Designing a nanobody against a bacterial RNA-binding protein

The target is a bacterial RNA-binding protein, or possibly one domain of it: MSTTTRNVTLSKQPVELYKILKFEGLCSSGGAAKAAVDGGLVKVNGVVETQKRKQINAGDTVTFANETLLLKLLE

The starting binder is this nanobody, numbered sequentially along its chain: QVQLVESGGGLVQAGGSLRLSCAASGSTKPPEFTGWYRQAPGKQRDFLAVIFGSGRTYYADSVKGRFTISRDNAKNTAYLQMNSLKVEDTAVYYCAAYIDDPANELYWGQGTQVTVSS

Co-folded model of the target and the binder:
């Protein structure tokens, strides 16, 4: 299964990791997003991240399932 | 009380196949997702595969094409079919599931040992 990459524009930073998963539709709820992070299904900058409230900034990448999000500032 | 029980592990020759099962009990809701993981001695637990309530699946690159995750909702059981096994696949295999309940956390099984001999 191939991984796809898309850009995500942040209107502000930092943003908590689990919220990115929820708002971008990768998880159906905040609980599911937190569980996905706790379960090691999510990578930040290529490294598994288990802190569900990890602060994410422009320039970071978030990978879940078959998608990688590249975070950018609105500008 | 929700419990996950893995089964189907054992000793197998390289190139062989095994099918792991993850039976869930004590839940009134189906999992929103179920995943398989493994941990070799001295290493961190690795993600292998996940199946969502929608039926969508995702696999780690290391097992893509060799492992298949599936589920049987009538039996409340998820499966991991493992083909073309390699010595490097030797590990304790765990299932985990997220169920939308007050616990708001993953449930984990106890693990089942898979040993692949050359």
């Amino acid at each position: 299964m191939s991984t796809t990459t898309r850009n995500v524009t942040l209107s502000k930073q930092p943003v908590e990791l689990y919220k990115i998963l929820k708002f971008e539709g990768l998880c159906s709820s905040g609980g599911a997003a937190k569980a996905a992070v706790d379960g090691g299904l999510v990578k930040v900058n290529g490294v598994v991240e288990t802190q569900k409230r990890k602060q994410i900034n422009a320039g970071d990448t978030v990978t879940f399932a078959n998608e990688t999000l590249l975070l950018k500032l609105l500008e | 009380q929700v419990q996950l029980v893995e089964s189907g592990g054992g000793l197998v020759q390289a190139g062989g196949s095994l099918r792991l099962s993850c039976a869930a009990s004590g839940s009134t809701k189906p999992p929103e997702f179920t995943g398989w993981y493994r941990q070799a001695p001295g290493k961190q637990r690795d993600f292998l595969a996940v199946i969502f309530g929608s039926g969508r699946t995702y696999y780690a690159d290391s097992v893509k094409g060799r492992f298949t995750i599936s589920r049987d909702n009538a039996k409340n059981t998820a499966y991991l079919q493992m083909n073309s096994l390699k010595v490097e696949d030797t590990a304790v295999y765990y299932c985990a599931a997220y169920i939308d309940d007050p616990a708001n956390e993953l449930y984990w099984g106890q693990g089942t040992q898979v040993t692949v001999s050359s």

Every structure and every effect on binding described here comes from computation, not experiment.

The starting binder is our first template, the design to beat. Its Y58, in CDR2, rests against target A65, and its L106, in CDR3, against target A35. What is the likely effect of Y to L at position 58 with L to H at position 106? Likely a loss in binding. The variant has no reliable placement on the target, so contacts cannot show which replacement is responsible.

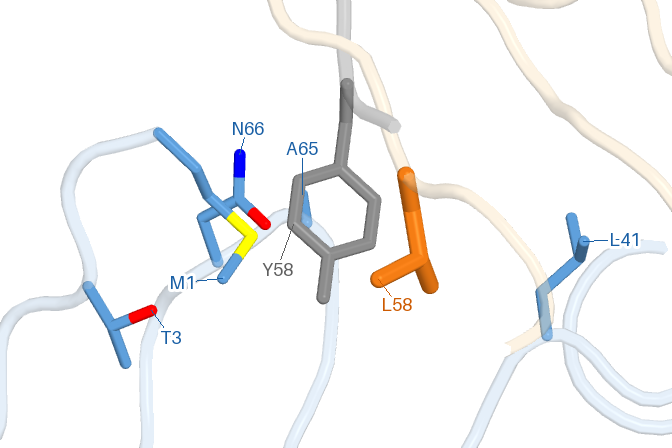
Y to L at position 58 near target L41, A65 and N66, with the old side chain gray, the new one orange and target residues blue. Throughout, dashed lines are the polar contacts of just the one model drawn; the description keeps to bonds found in a majority of the models.

Binder N104, in CDR3, only grazes target G31. Does N to E at position 104 raise predicted binding? It does, greatly, and this variant becomes the template. The binder shifts, and its E104 forms salt bridges with target K34 and R53 and a backbone hydrogen bond to target K52. Pairing an acid with these basic side chains probably explains the gain.

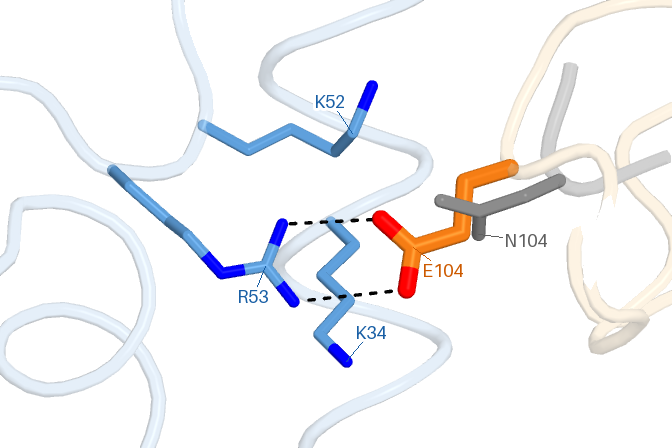
N to E at position 104 near target K34, K52 and R53, with the old binder overlaid on the new pose.

Next come Y to W at position 58, which packs against target A65, and E to Q at position 104, which holds those salt bridges. Is predicted binding stronger or weaker? Weaker. Tryptophan reaches target L41 as well as A65, but glutamine finds no lasting partner and the pose moves. Losing the charge is a plausible cause, though the bulkier ring may contribute.

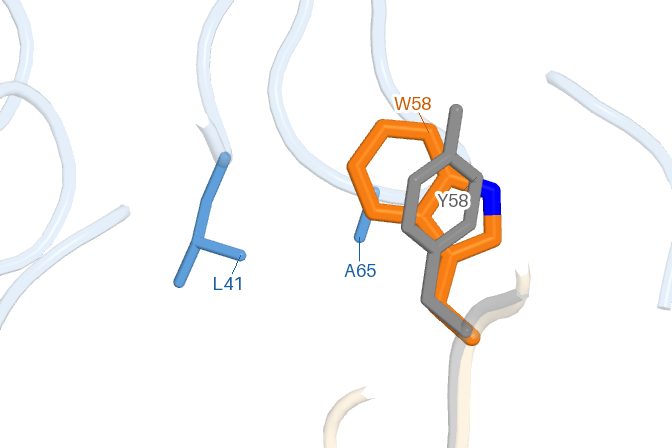
Y to W at position 58 near target L41 and A65, with the old binder overlaid on the new pose.

Beside the salt-bridging E104, binder E105 brushes target D38. Should E to G at position 104 with E to K at position 105 bind worse than the template? No, it should bind better, and both replacements are kept. Glycine only skims target G31, K34 and A35, and lysine makes no steady contact. The binder resettles, however: its E32 regains a hydrogen bond to target S28, while its F33 and Y98 regain packing on target A36 and G31, respectively. This seating, or removing an acid near target D38, may outweigh the lost bridges.

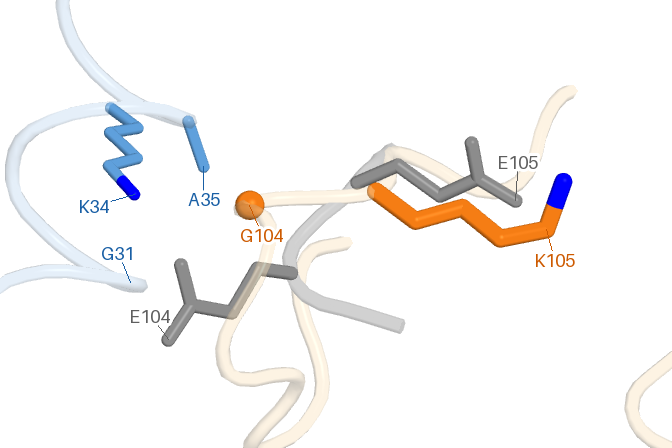
E to G at position 104 and E to K at position 105 near target G31, K34 and A35, with the old binder overlaid on the new pose.

Binder G53 has no steady partner, and binder A103 just reaches target K34. Is G to S at position 53 with A to L at position 103 beneficial, detrimental or neutral? Neutral, by prediction, so the template stays. Neither residue gains a contact, suggesting that both lie at the interface's margin.

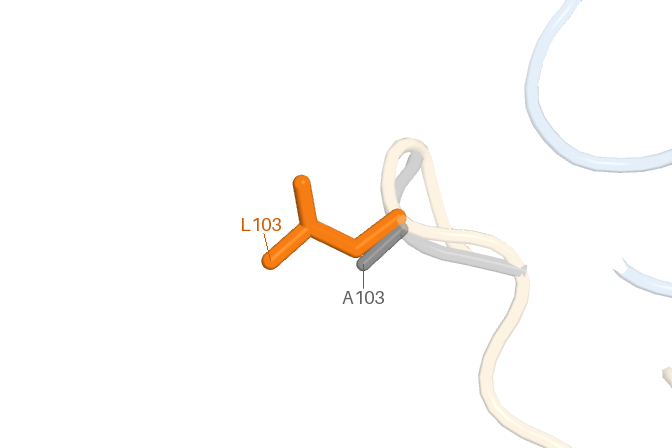
A to L at position 103, with no target residue close enough to draw.

Binder Y98, in CDR3, lies on the target helix at G31, A32 and A35 and hydrogen-bonds to the A32 backbone. Does Y to R at position 98 compromise binding? Yes, predicted binding falls sharply, and no dependable pose emerges. These small helix residues probably offer a flat surface better suited to a ring than to a flexible, charged chain.

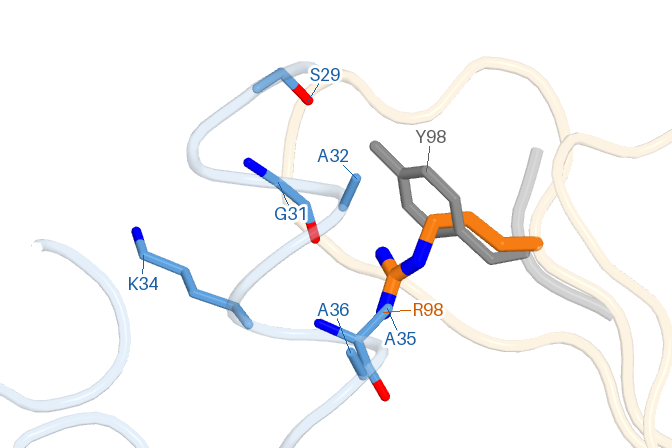
Y to R at position 98, overlaid on the earlier pose near target G31, A32 and A35.

What is the likely effect of Y to F at position 98, on that same helix, with G to P at position 104, which only skims it? Likely a large loss in binding, with no trustworthy pose. Phenylalanine lacks tyrosine's hydrogen-bonding hydroxyl, and proline restricts the loop's backbone. Either could be responsible.

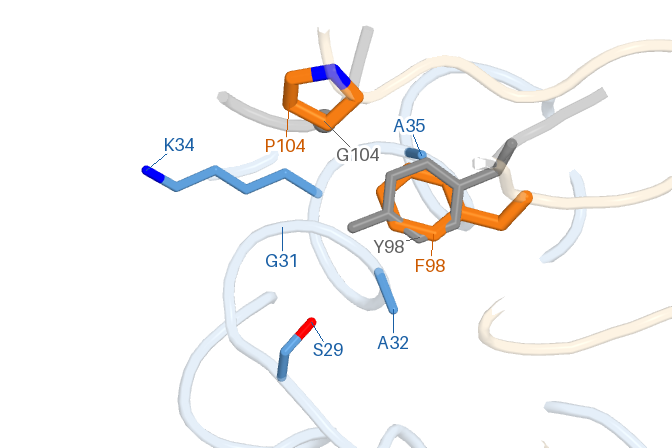
Y to F at position 98 and G to P at position 104 near target G31, A32, K34 and A35.

Binder E32, in CDR1, hydrogen-bonds to target S28, while binder L106 packs against target A35 and D38. Does E to D at position 32 with L to A at position 106 raise predicted binding? It doesn't; it lowers it greatly, leaving the pose uncertain. Both side chains become shorter, so either may fall short of its partners.

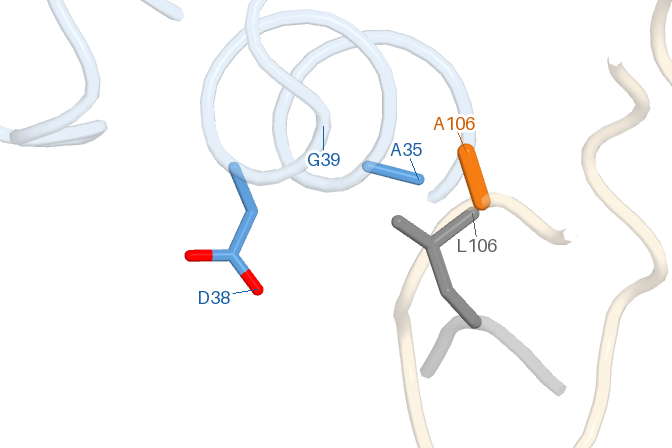
L to A at position 106 near target A35, D38 and G39.

Binder P102 lightly touches target G31 and K34. With P to T at position 102, is predicted binding stronger or weaker? Weaker. Threonine makes the same faint contacts, so these do not explain the loss. Proline's rigidity may help hold CDR3 in shape.

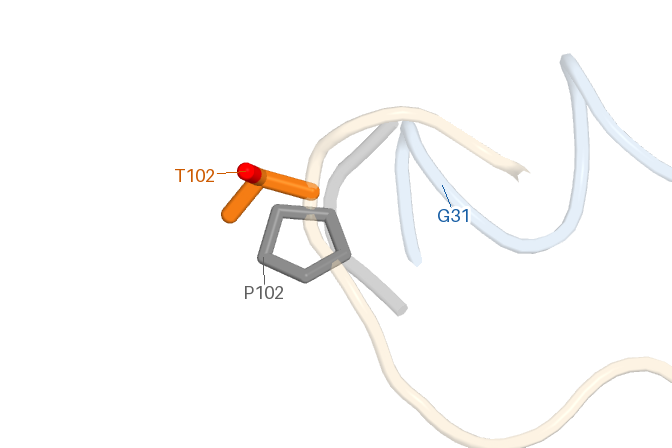
P to T at position 102 near target G31.

Binder T57 grazes target N66, and binder Y58 still rests on target A65. Should T to E at position 57 with Y to L at position 58 bind worse than the template? No, it should bind about equally, and the template is unchanged. Glutamate finds no stable partner, leucine keeps the packing, and binder R56 gains a hydrogen bond to the target A65 backbone. Leucine's acceptability here hints that histidine at position 106 hurt the first variant, although the backgrounds differ.

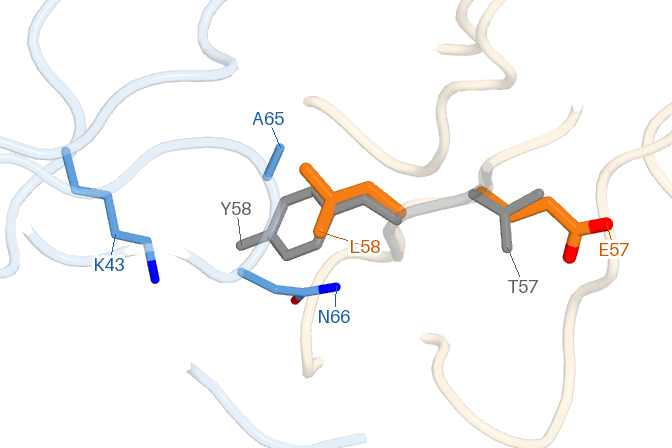
T to E at position 57 and Y to L at position 58 near target K43, A65 and N66.

In the template, R56 scarcely meets target N66, while L106 sits against target A35 and D38. Does R to Y at position 56 with L to E at position 106 compromise binding? Yes, severely in the prediction, and the binder cannot be placed reliably. An acid replacing a hydrophobic contact beside target D38 is a reasonable suspect, but its effect is not isolated.

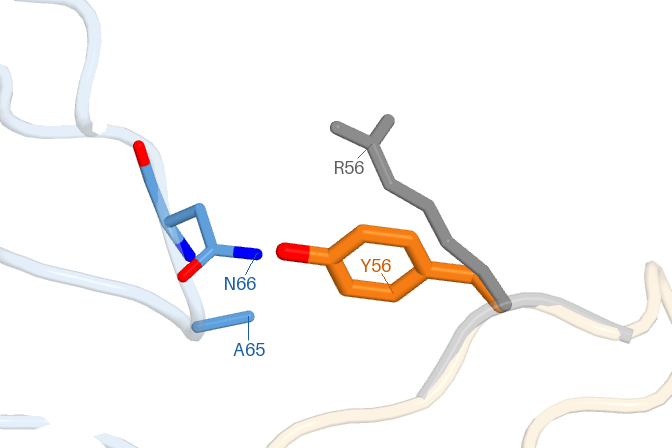
R to Y at position 56, overlaid on the earlier pose near target A65 and N66.

Binder V50 packs against target L41, binder Y98 covers the target helix, and binder P102 brushes it. Are V to M at position 50, Y to H at position 98 and P to I at position 102 together beneficial, detrimental or neutral? Strongly detrimental, as modelled. In a shifted pose, methionine meets target F64, isoleucine loses touch, and histidine keeps the helix packing without the hydrogen bond. Binder Y37 also lets go of target G39. The damage may have several sources.

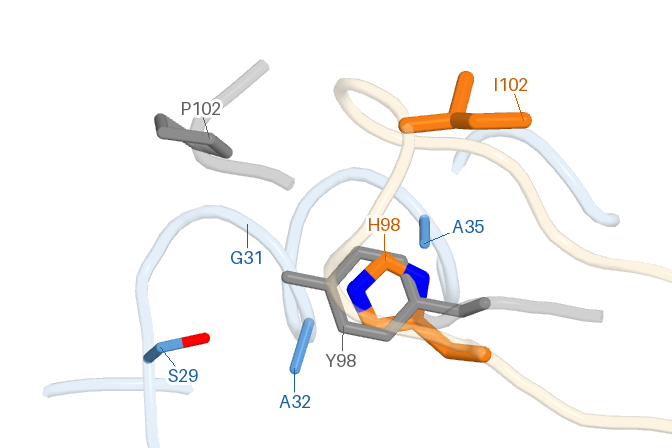
Y to H at position 98 and P to I at position 102 near target G31, A32 and A35.

Binder F33, in CDR1, nestles against target A35, A36 and L41. Does F to Y at position 33 raise predicted binding? It doesn't; it lowers it sharply. The pose moves, the ring leaves target A36, and binder Y98 loses its hydrogen bond. This nonpolar patch probably accommodates an added hydroxyl poorly.

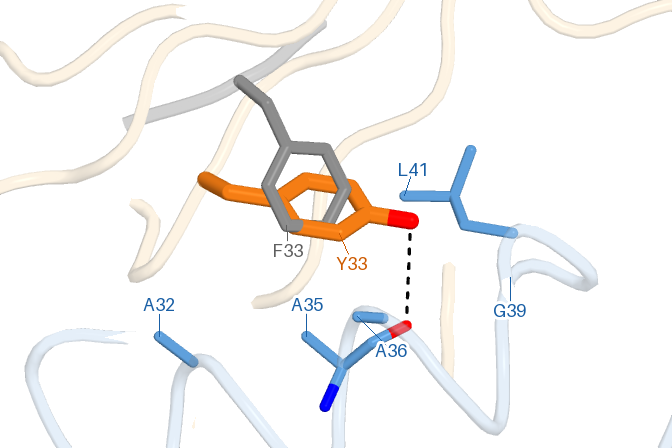
F to Y at position 33 near target A35, A36 and L41.

Now take Y to N at position 58, which leans on target A65, and G to N at position 104, which skims the target helix. Is predicted binding stronger or weaker? Stronger, and both replacements enter the template. Binder N58 hydrogen-bonds to the target A65 backbone, while binder N104 only grazes target G31. The pose shifts, bringing binder F33 onto target A32 and binder Y37 onto target L41 at the cost of some earlier contacts. The new hydrogen bond may favor this seating, though neither replacement is tested alone.

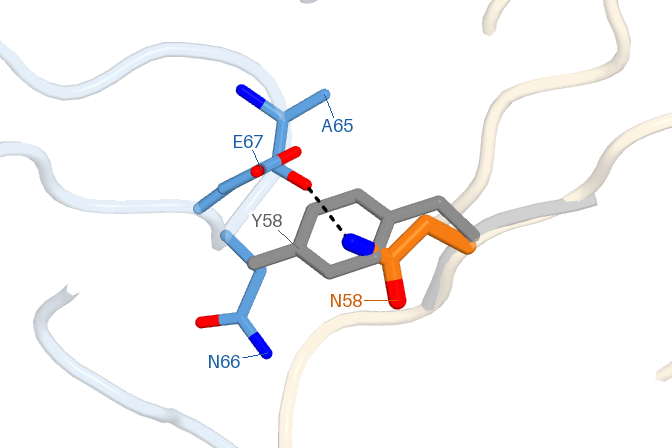
Y to N at position 58 near target A65, N66 and E67, with the old binder overlaid on the new pose.

Binder N58 now holds that hydrogen bond, while binder N104 and K105 brush target G31 and A35, respectively. Should N to Y at position 58, N to D at position 104 and K to E at position 105 together bind worse than the template? Yes, they should bind far worse. The binder moves, tyrosine trades the hydrogen bond for packing, and aspartate makes a backbone hydrogen bond to target K52 but no salt bridge. Glutamate lies near target D38, so repulsion may add to the loss.

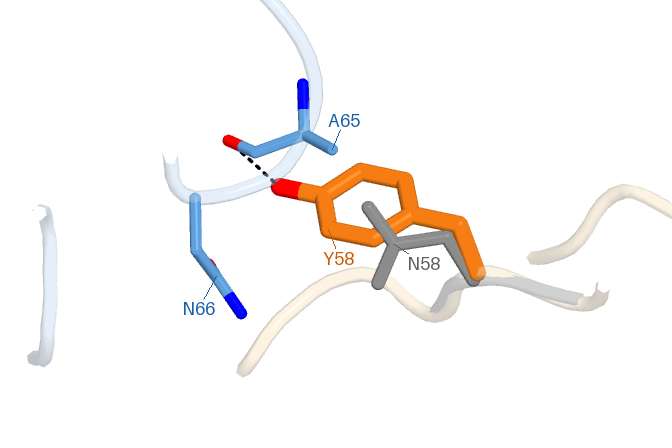
N to Y at position 58 near target A65 and N66, with the old binder overlaid on the new pose.

Binder F33 now packs against target A32, L41 and F64, and binder L106 against target G39 and L41. Binder R56 hydrogen-bonds to the target backbone at G25 and L26. Do F to W at position 33, R to K at position 56 and L to F at position 106 compromise binding? Yes, predicted binding drops. Both new rings reach target L41 and F64, but lysine has no steady partner, and binder E32 loses its bonds to target S28 and S29. The larger rings may force the accompanying shift, which a new salt bridge from binder D46 to target K43 apparently cannot offset.

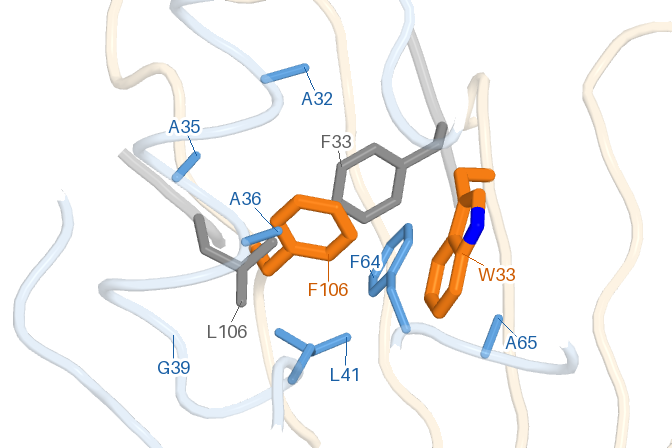
F to W at position 33 and L to F at position 106 near target A35, A36, L41 and F64.

Binder G53 still lacks a partner, and binder N104 grazes target G31. Is G to S at position 53 with N to E at position 104 beneficial, detrimental or neutral? Strongly detrimental, by prediction. Neither new residue holds a contact, and binder E32 and R56 lose hydrogen bonds to target S29 and G25, respectively. The cause is unclear, but glutamate's earlier salt bridges do not return in this setting.

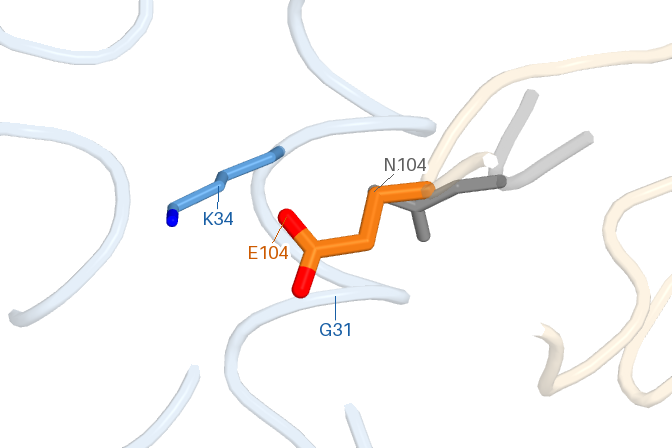
N to E at position 104 near target G31 and K34.

Binder D101 has no lasting contact, while binder N104 and K105 lightly touch the target helix. What is the likely effect of D to N at position 101, N to E at position 104 and K to I at position 105? Likely a gain in binding, and all three are kept. Binder E104 packs against target G31 and forms a salt bridge with target K34, and binder R45 gains a hydrogen bond to the target G39 backbone. Asparagine and isoleucine add no contacts, but removing the neighboring charges may free glutamate to reach its partner.

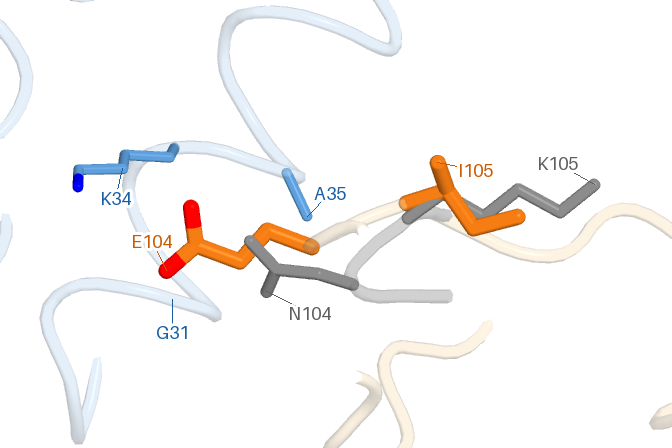
N to E at position 104 and K to I at position 105 near target G31, K34 and A35.

Binder F52 rests on target F64, binder Y98 covers target G31, A32 and A35, and binder I105 brushes target A35. Do F to Y at position 52, Y to N at position 98 and I to P at position 105 raise predicted binding? They don't; they lower it greatly. The new tyrosine adds packing and a hydrogen bond at target L26, but positions 98 and 104 both stop packing on target G31, and binder E32 releases target S28. Losing the ring at position 98 is a likely contributor, though proline may also distort the loop.

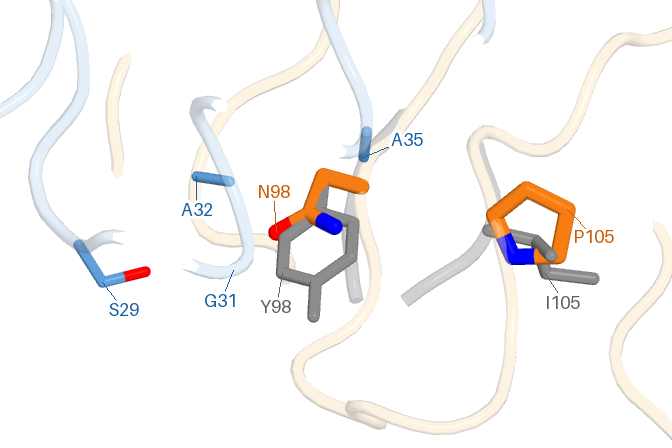
Y to N at position 98 and I to P at position 105 near target G31, A32 and A35.

The best design carries Y to N at position 58, D to N at position 101, N to E at position 104 and E to I at position 105. Its interface is modelled with confidence, and it is predicted to bind far better than the starting nanobody.

Its sequence is: QVQLVESGGGLVQAGGSLRLSCAASGSTKPPEFTGWYRQAPGKQRDFLAVIFGSGRTNYADSVKGRFTISRDNAKNTAYLQMNSLKVEDTAVYYCAAYIDNPAEILYWGQGTQVTVSS

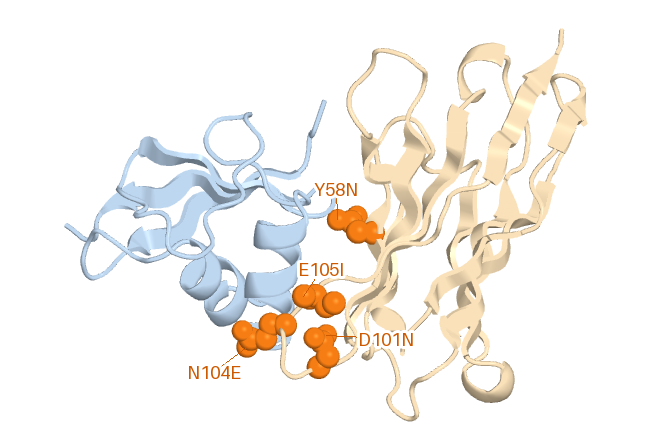
The whole final complex, with the target pale blue, the binder pale orange and side chains that differ from the start as orange spheres.

The predictions favor a binder that covers the target's helix from G31 to A36, and nearby L41 and F64, with well-fitted aromatic and hydrophobic side chains: tyrosine at position 98, phenylalanine at positions 33 and 52, and leucine at position 106. Framework residues Y37, F47 and W108 of the binder extend this packing.

Around that core, they favor polar residues that reach a partner: binder E32 at target S28 and S29, binder N58 at the target A65 backbone, and binder E104 where its setting permits a salt bridge to target K34. Proline is preferred at position 102 despite making little contact.

They disfavor a hydroxyl on the ring at position 33 and arginine at position 98. Every other variant that replaces binder Y98 or L106 also loses predicted binding, although always alongside other replacements. Because the binder shifts readily, a replacement that helps one template needs checking again on the next.